# Fitting a helical minibinder to a PorV/PorQ family protein

The surface this binder covers, on a bacterial PorV/PorQ family protein, consists mostly of strands and their connecting loops. Aromatic and aliphatic side chains form nonpolar patches among serines and acidic residues. The 67-residue binder lays its first helix across them, with its second helix alongside. Every structure and binding outcome here comes from computational prediction, not measurement.

Target sequence: MTDNKMKIFKICFLAAAVNFLLFHSSPLSAETGRSGASFLKIAPTAGSEAMGGAYTAAASGIGALYYNPAGMVYGRQAQAGFTHTAWIQGMTYDFAGSIVPVLWGNLGISVISMRSGEIDGRDSDGKETADFESSDTAFTVSAARELNGKNMLGVNVKFIRQMIADESAEGFAVDMGAMRELTDKVSVGLSVRNLGPDMKFIEEKYPLPLTFTLGGMFKFAGVFGLTADMAYEPVDEKKTFRMGMQLAPARFMVLRAGYMMKAVSAIYGNAESDSFDEDEGLGGGVGFNFGSYALDYSIKPYADLGTSQRVSFRIKF

Starting binder: MSREEYLRLRAKYSYNLGKIKILYRIYKRLVKKLKDKKDPEDRKKYRYYKRLYRWWRRQLRIALSLM

Folding the sequences together gives this model.
């Protein structure tokens, strides 16, 4: 079989796998619309959000710590990154991470902090009642290794804490990721995120948002990239499709755009829909590179709920 | 209430809806478990959990009304 026929076969196989996920996925969960810890589904970095979250096959640098830990292997220098997000309606989401190359691969750590701030309690007549607060945190340890020049693997172990008023829940999860460079221009990625036991407030359990993702990236002309991700969340029986593009018009600058299509989630009606996970939307951003530093900005509308803006900063050592 | 306040409350209650539902169910169950207990410690616990149940039921109603 020639190299061109092998490339065509692999592309057709990927397309068949995506079609299989779209048409033959079956629910394995006993309950739909019941997953919690939804902050684990929020894009943590500006660069990746600007790509619509279609980043599983494009994962590199600090964003890989979340999307696909296999992407950590592209880091040849130690690096640290920080992201501040003005999320919808005064809520904030902060992300910090570091990656260090070692002899056998790469190690990473990261933290997510989601804060809703004080919530003004009100009755149905608009009269003010007692206030309460909510926050969510995840701490992650990551490792990745290149098996050969074309295949990469990675793993995350996460400690999760959710708080509301005077109550808390704690949990842990594992992420697994793989990436393969099919050609110099085409890569594929696989991830499993948030695999772990149910979390629990007092005596009431709820599952984590377990997510399977298959992604692809195509690079063209050295300056252009296209990405696409297909994700399946078996607990909520949700299928999500994301697309992204990037263009580097200069060495110091990258322009990004992305789009999230809401797949089939209407089976159980709007009341079971995760409005926070957001329906569909176009997003975009701009990135700047100058020496060891990078600055990325993204914006994404959330329909009636407003817009989110992210600023990411990265330093290499 | 103003449009900005409505959207802010809707977003925050929607984000926390899952946690609110969980706490509502917990305290509903605890109240039911202790409803017919006569022991003085159980009556003290019943009054405490009933107060929390009523408060979280109110928060759940607010969240659903903003949807």
């Amino acid at each position: 079989m020639t190299d061109n026929k092998m490339k065509i076969f692999k592309i057709c196989f990927l397309a068949a796998a995506v079609n299989f996920l779209l048409f033959h996925s079956s629910p394995l969960s006993a309950e739909t619309g019941r997953s919690g810890a939804s902050f684990l589904k929020i894009a943590p970095t500006a660069g990746s959000e600007a790509m619509g979250g279609a980043y599983t096959a494009a994962a590199s640098g600090i964003g890989a710590l979340y999307y696909n830990p296999a992407g950590m292997v592209y880091g040849r220098q130690a690096q640290a990154g920080f992201t501040h997000t003005a999320w919808i309606q005064g809520m904030t989401y902060d992300f910090a991470g570091s990656i260090v190359p070692v002899l056998w691969g790469n190690l990473g750590i990261s933290v997510i902090s989601m804060r809703s701030g004080e919530i003004d309690g009100r009755d149905s007549d608009g009269k003010e009642t007692a206030d309460f607060e909510s926050s969510d945190t995840a701490f992650t340890v990551s490792a990745a290794r290149e098996l050969n020049g074309k295949n990469m693997l990675g793993v995350n172990v996460k400690f999760i804490r959710q708080m509301i008023a005077d109550e808390s829940a704690e949990g842990f999860a594992v992420d697994m990721g793989a990436m393969r460079e099919l050609t110099d221009k085409v890569s594929v990625g696989l991830s499993v995120r948030n695999l772990g036991p149910d979390m629990k407030f007092i005596e009431e359990k709820y599952p984590l948002p377990l997510t399977f993702t298959l992604g692809g990236m195509f690079k063209f002309a050295g300056v252009f990239g296209l990405t696409a991700d297909m994700a399946y969340e078996p607990v909520d029986e949700k299928k999500t499709f994301r697309m992204g593009m990037q263009l580097a018009p200069a060495r110091f600058m990258v322009l990004r755009a992305g789009y999230m299509m809401k797949a089939v989630s209407a089976i159980y009606g709007n009341a079971e829909s995760d409005s926070f996970d957001e329906d569909e939307g176009l997003g975009g951003g701009v990135g700047f590179n100058f020496g060891s530093y990078a600055l990325d900005y993204s914006i994404k509308p959330y329909a009636d709920l407003g817009t989110s803006q992210r600023v990411s900063f990265r330093i290499k050592f | 209430m103003s449009r900005e306040e409505y959207l802010r409350l809707r977003a925050k209650y929607s984000y926390n809806l899952g946690k609110i539902k969980i706490l509502y169910r917990i305290y509903k169950r605890l109240v039911k478990k202790l409803k017919d207990k006569k022991d003085p410690e159980d009556r003290k616990k019943y009054r405490y959990y009933k107060r929390l149940y009523r408060w979280w039921r109110r928060q759940l109603r607010i969240a659903l009304s903003l949807m």

Each trial mutates the running best, which is initially the starting binder. In what follows, residues numbered up to 67 are the binder's, and all higher numbers are the target's.

## Helix 1 and the edges of the site

The first trial is L23R, at a leucine that rests against target I164 and E167. Relative to the running best, it is predicted to bind far worse, and leucine stays. The variant cannot be placed reliably on the target, so its contacts are unknown. A long, charged side chain plausibly fits badly beside the nonpolar I164, even with a glutamate nearby.

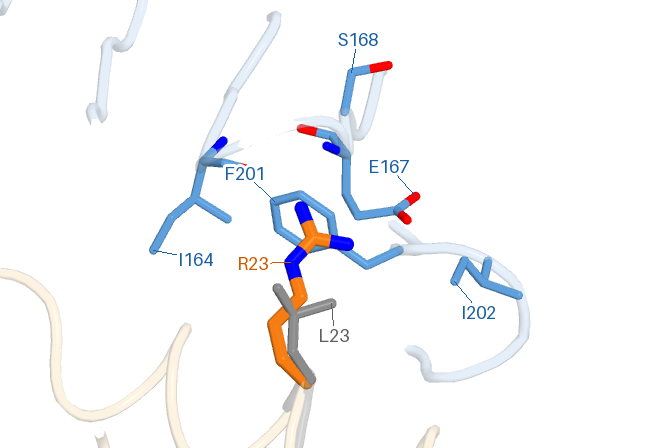
L23R overlaid on the earlier design's pose, with the old side chain gray, the new one orange, and target residues including I164, E167 and F201 blue. Here and below, any dashes link polar atoms that lie close in one sampled model; the text goes by what most predictions agree on, which may be fewer bonds.

I26R replaces an isoleucine lying against target F201, I202 and E204. According to the structural model, binding is essentially unaffected, and the mutation is not kept. Arginine loses F201 but touches I202, E203 and E204 and hydrogen-bonds to the I202 backbone, so the gains may offset the loss.

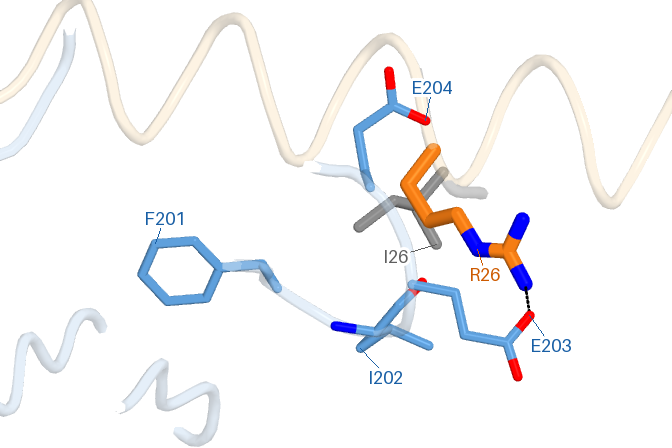
I26R beside target F201, I202, E203 and E204.

R25P changes an arginine that forms a salt bridge with target E204. Predicted affinity holds, and the running best stays as it is. Proline makes no lasting target contact, while binder L23 shifts from I164 to F201 and Y27 picks up I202. The salt bridge seems dispensable, and even proline's tendency to disrupt helices carries no evident cost.

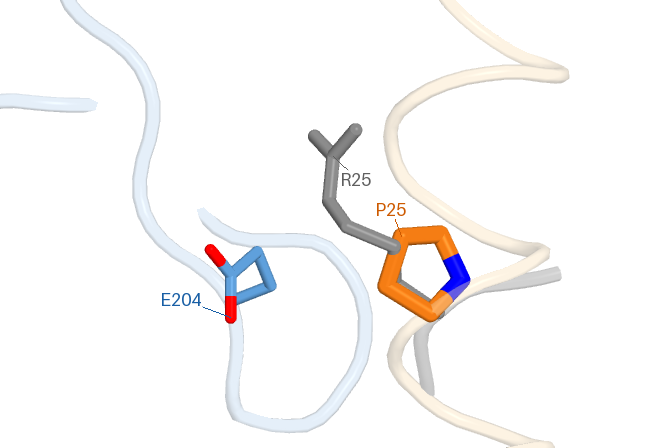
R25P beside target E204.

The next trial pairs E5M with Y27L. Binder E5 forms a salt bridge with target R122, and Y27 hydrogen-bonds to E167. Relative to the running best, the variant is predicted to bind worse, and both mutations are dropped. Methionine only grazes R122, and leucine has no stable partner on the target. Losing either polar interaction could be responsible.

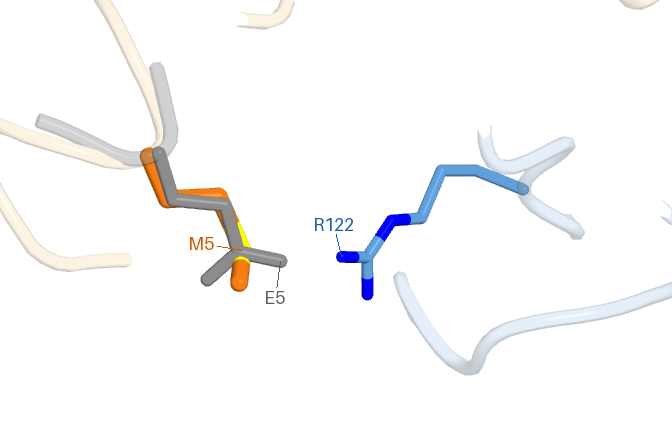
E5M beside target R122.

## Around target F132 and I202

W55F, on helix 2, replaces a tryptophan that leans on target F132. According to the structural model, it increases binding and becomes the running best. Phenylalanine keeps F132 and adds A130; elsewhere, binder R8 meets Q89 and N16 gains a hydrogen bond to S116. The smaller ring may let the helices settle more comfortably.

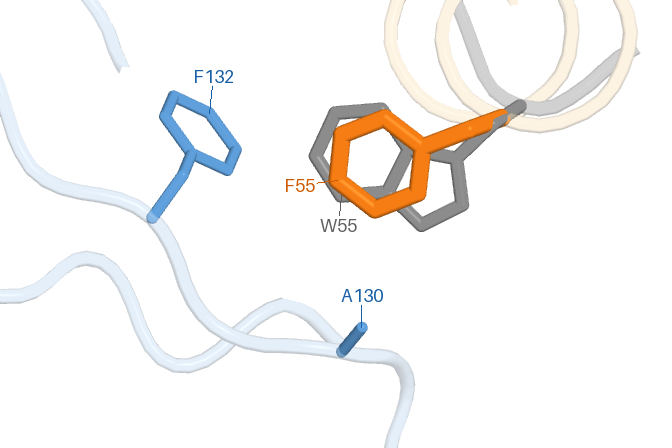
W55F with target A130 and F132.

I26A returns to the isoleucine against target F201, I202 and E204. As a result of this mutation, predicted affinity increases, and A26 is carried forward with F55. Alanine touches only I202, but binder L23 gains F201, R25 lies against E204, and N16 reaches I119. Since bulky arginine makes little difference here, a small side chain may help by letting its neighbors approach the target.

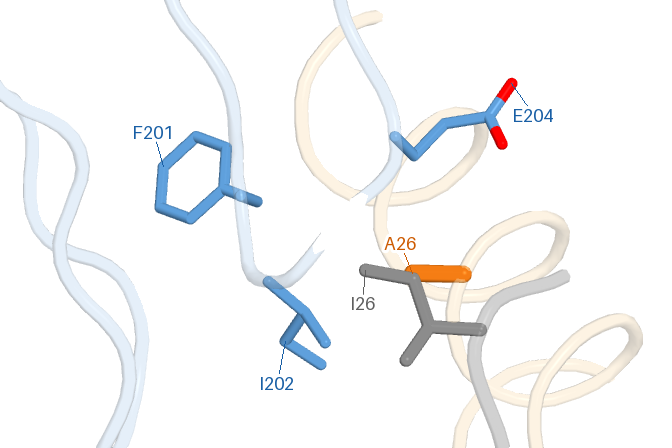
I26A with target F201, I202 and E204.

## Along helix 1, near target W87, E204 and L305

Y15V and L17E come together. Binder Y15 nestles among target W87, M91, M114 and F276 and hydrogen-bonds to D136, whereas L17 has no consistent target contact. Relative to the running best, the variant is expected to bind about the same, and neither mutation is kept. Valine retains W87, M91 and F276, which may be enough, and E17 also stays off the target.

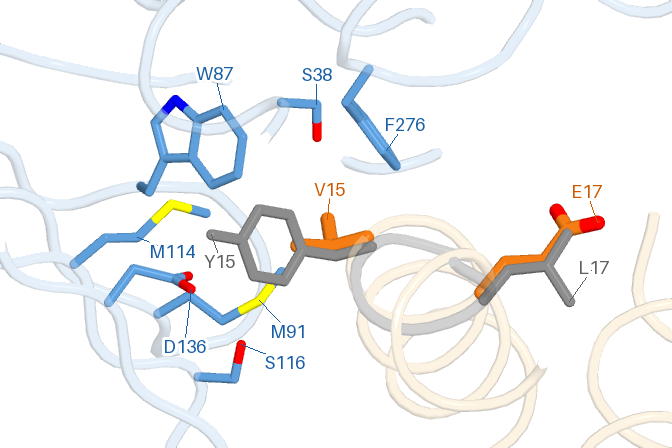
Y15V and L17E, with target W87, M91, M114, D136 and F276.

Another trial combines Y15V, in that same nonpolar cluster, with R8H, at an arginine resting on target Q89. In the model, binding is roughly unaffected, so the running best stands. Histidine only brushes Q89, valine keeps the same partners as before, and binder I62 gains D123. Close contact between position 8 and Q89 appears unnecessary.

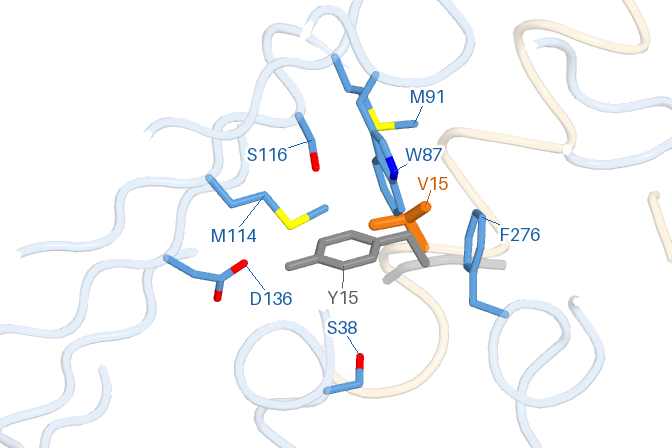
Y15V among target W87, M91, M114, D136 and F276.

R25Y puts an aromatic ring where arginine now lies against target E204. Expected affinity holds, and arginine is retained. Tyrosine lies against E204 too. Together with the proline result, this suggests that position 25 asks little of its side chain.

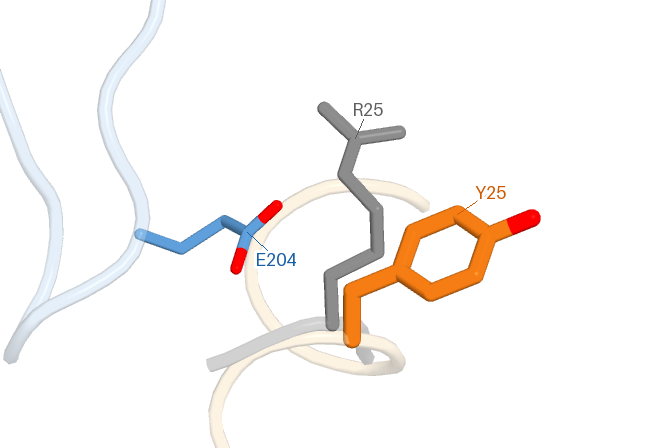
R25Y beside target E204.

R10F replaces an arginine that touches target L305 in the running best. The variant is predicted to bind about as well and is not carried forward. Phenylalanine also touches L305, while binder R58 loses contact with D123. A ring and the aliphatic stem of arginine may serve equally well against leucine.

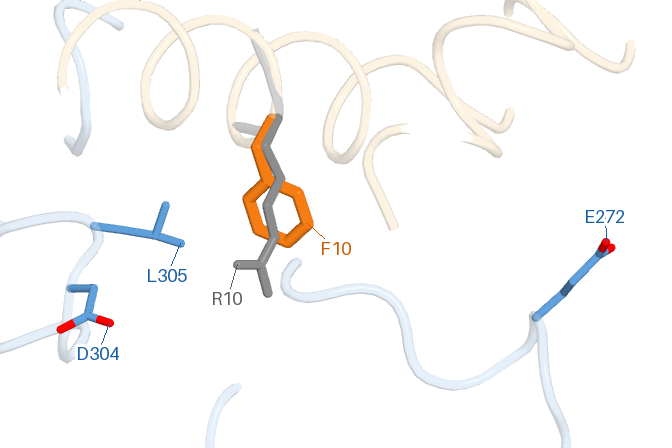
R10F with target E272, D304 and L305.

Y15V now appears alone, at the tyrosine contacting target W87, M91, M114, F276 and D136. According to the structural model, binding is largely unaffected, and tyrosine stays. Valine again gives up M114 and the D136 hydrogen bond. With no accompanying mutation to compensate, this is more direct evidence that those contacts add little net benefit.

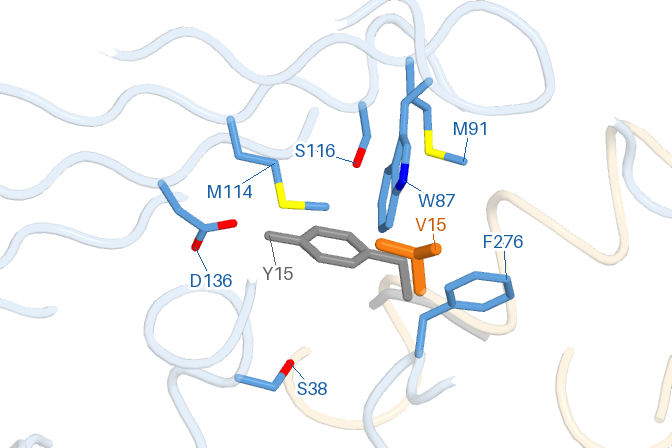
Y15V with target W87, M91, M114, D136 and F276.

R29E reverses the charge of a residue salt-bridged to target E204. Computed affinity holds, and the running best is unchanged. Glutamate finds no regular partner, and binder R58 loses D123. The bridge may be worth little because water competes well for charges at an interface's edge.

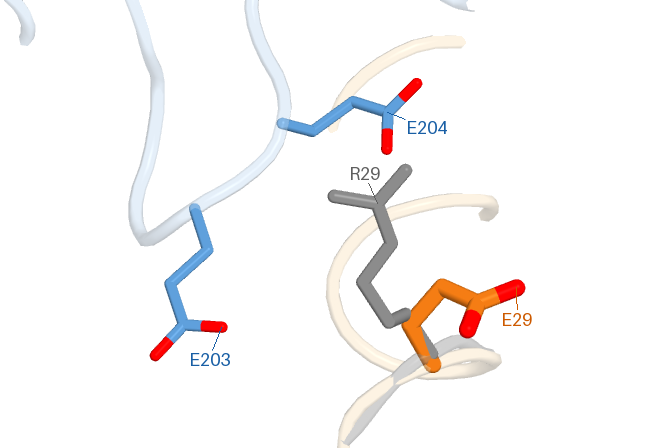
R29E near target E203 and E204.

## Around target S134, D136 and E167

R10V is paired with N16W. Binder R10 touches target L305, while N16 hydrogen-bonds to S116 and S134 and contacts I119. Relative to the running best, the variant is predicted to bind worse and is discarded. Valine keeps L305. Tryptophan keeps the S116 hydrogen bond and spreads over I119, F132, S134 and I164, but no longer bonds to S134. Binder K19 also loses its bond to the S135 backbone, L23 loses I164, and W56 loses F132. Crowding by tryptophan is a reasonable suspect, given that position 10 accepts phenylalanine, but neither mutation is tested alone.

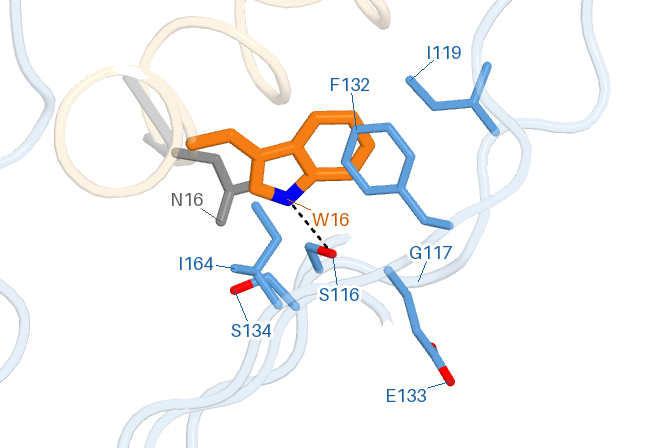
N16W with target S116, I119, F132, S134 and I164.

K19M replaces a lysine that forms a salt bridge with target D136, hydrogen-bonds to S134 and the backbones of S135 and M163, and lies along Q162, I164 and F201. The model shows binding essentially unaffected, and lysine stays. Methionine keeps only the packing against Q162, I164 and F201. Burying a charge costs hydration energy, which may cancel much of what lysine's polar contacts provide.

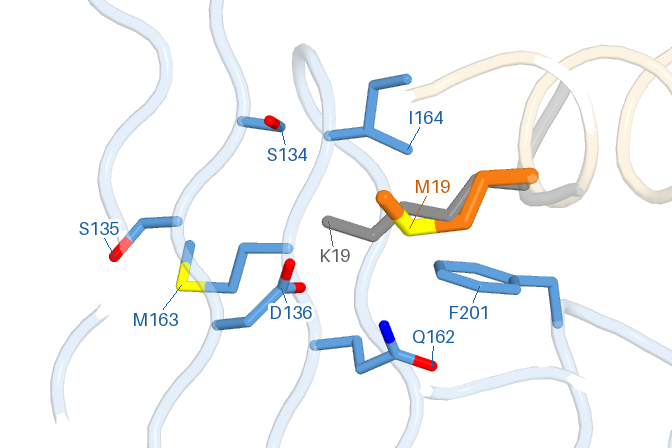
K19M with target S134, D136, Q162, I164 and F201.

L52K and F55W change helix 2 together. Binder L52 has no persistent target contact, and F55 rests on target F132. As a result of the pair, predicted affinity increases, and both enter the running best. K52 forms salt bridges with D166 and E167, and W55 touches F132 and A165. Helix 1 adjusts too, with N16 trading S116 and I119 for I164. Charge complementarity is an attractive explanation, since the earlier comparison favors phenylalanine at 55, but this trial cannot separate the two contributions.

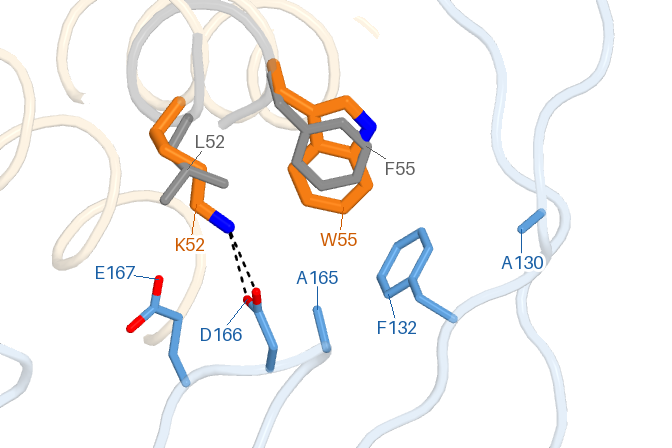
F55W and L52K with target A130, F132, A165, D166 and E167.

K19R changes the lysine that now engages target D136, the M163 backbone, Q162, I164 and F201. Relative to the running best, it is expected to bind about the same and is not kept. Arginine preserves all of these except Q162, and binder Q59 gains a hydrogen bond to the R122 backbone. As with methionine, a long side chain reaching I164 and F201 seems sufficient.

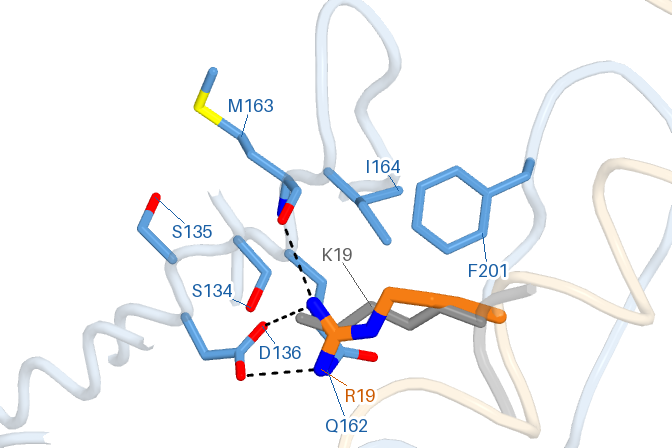
K19R with target D136, Q162, M163, I164 and F201.

## The whole interface

The best design overall carries I26A and L52K, with position 55 back at tryptophan. It is predicted to bind far better than the start, with a confidently modeled interface.

Final binder: MSREEYLRLRAKYSYNLGKIKILYRAYKRLVKKLKDKKDPEDRKKYRYYKRKYRWWRRQLRIALSLM

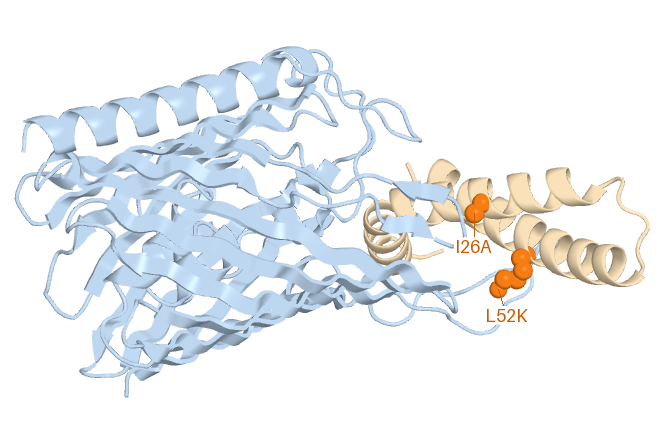
The final complex, with the target pale blue, the binder pale orange, and the side chains changed by I26A and L52K as orange spheres.

The predictions favor a binder whose first helix covers the target's nonpolar patches: I22 and L23 near F201, a small alanine at 26 against I202, and tyrosine or valine at 15 against W87, M91 and F276. Position 19 accepts a long side chain, whether lysine, arginine or methionine. On helix 2, they favor an aromatic ring at 55 against F132 and, at least alongside W55, a lysine at 52 facing D166 and E167. Binder K12, Y13, I22 and W56 also form part of the interface, although their alternatives are untested.

Positions 8, 10, 17, 25 and 29 tolerate the mutations tried, and neither salt bridge to target E204 looks essential on its own. The clearest thing to avoid is arginine at 23. With less certainty, because the evidence comes from paired mutations, the predictions also favor keeping a compact polar residue at 16 and not removing E5 and Y27 together.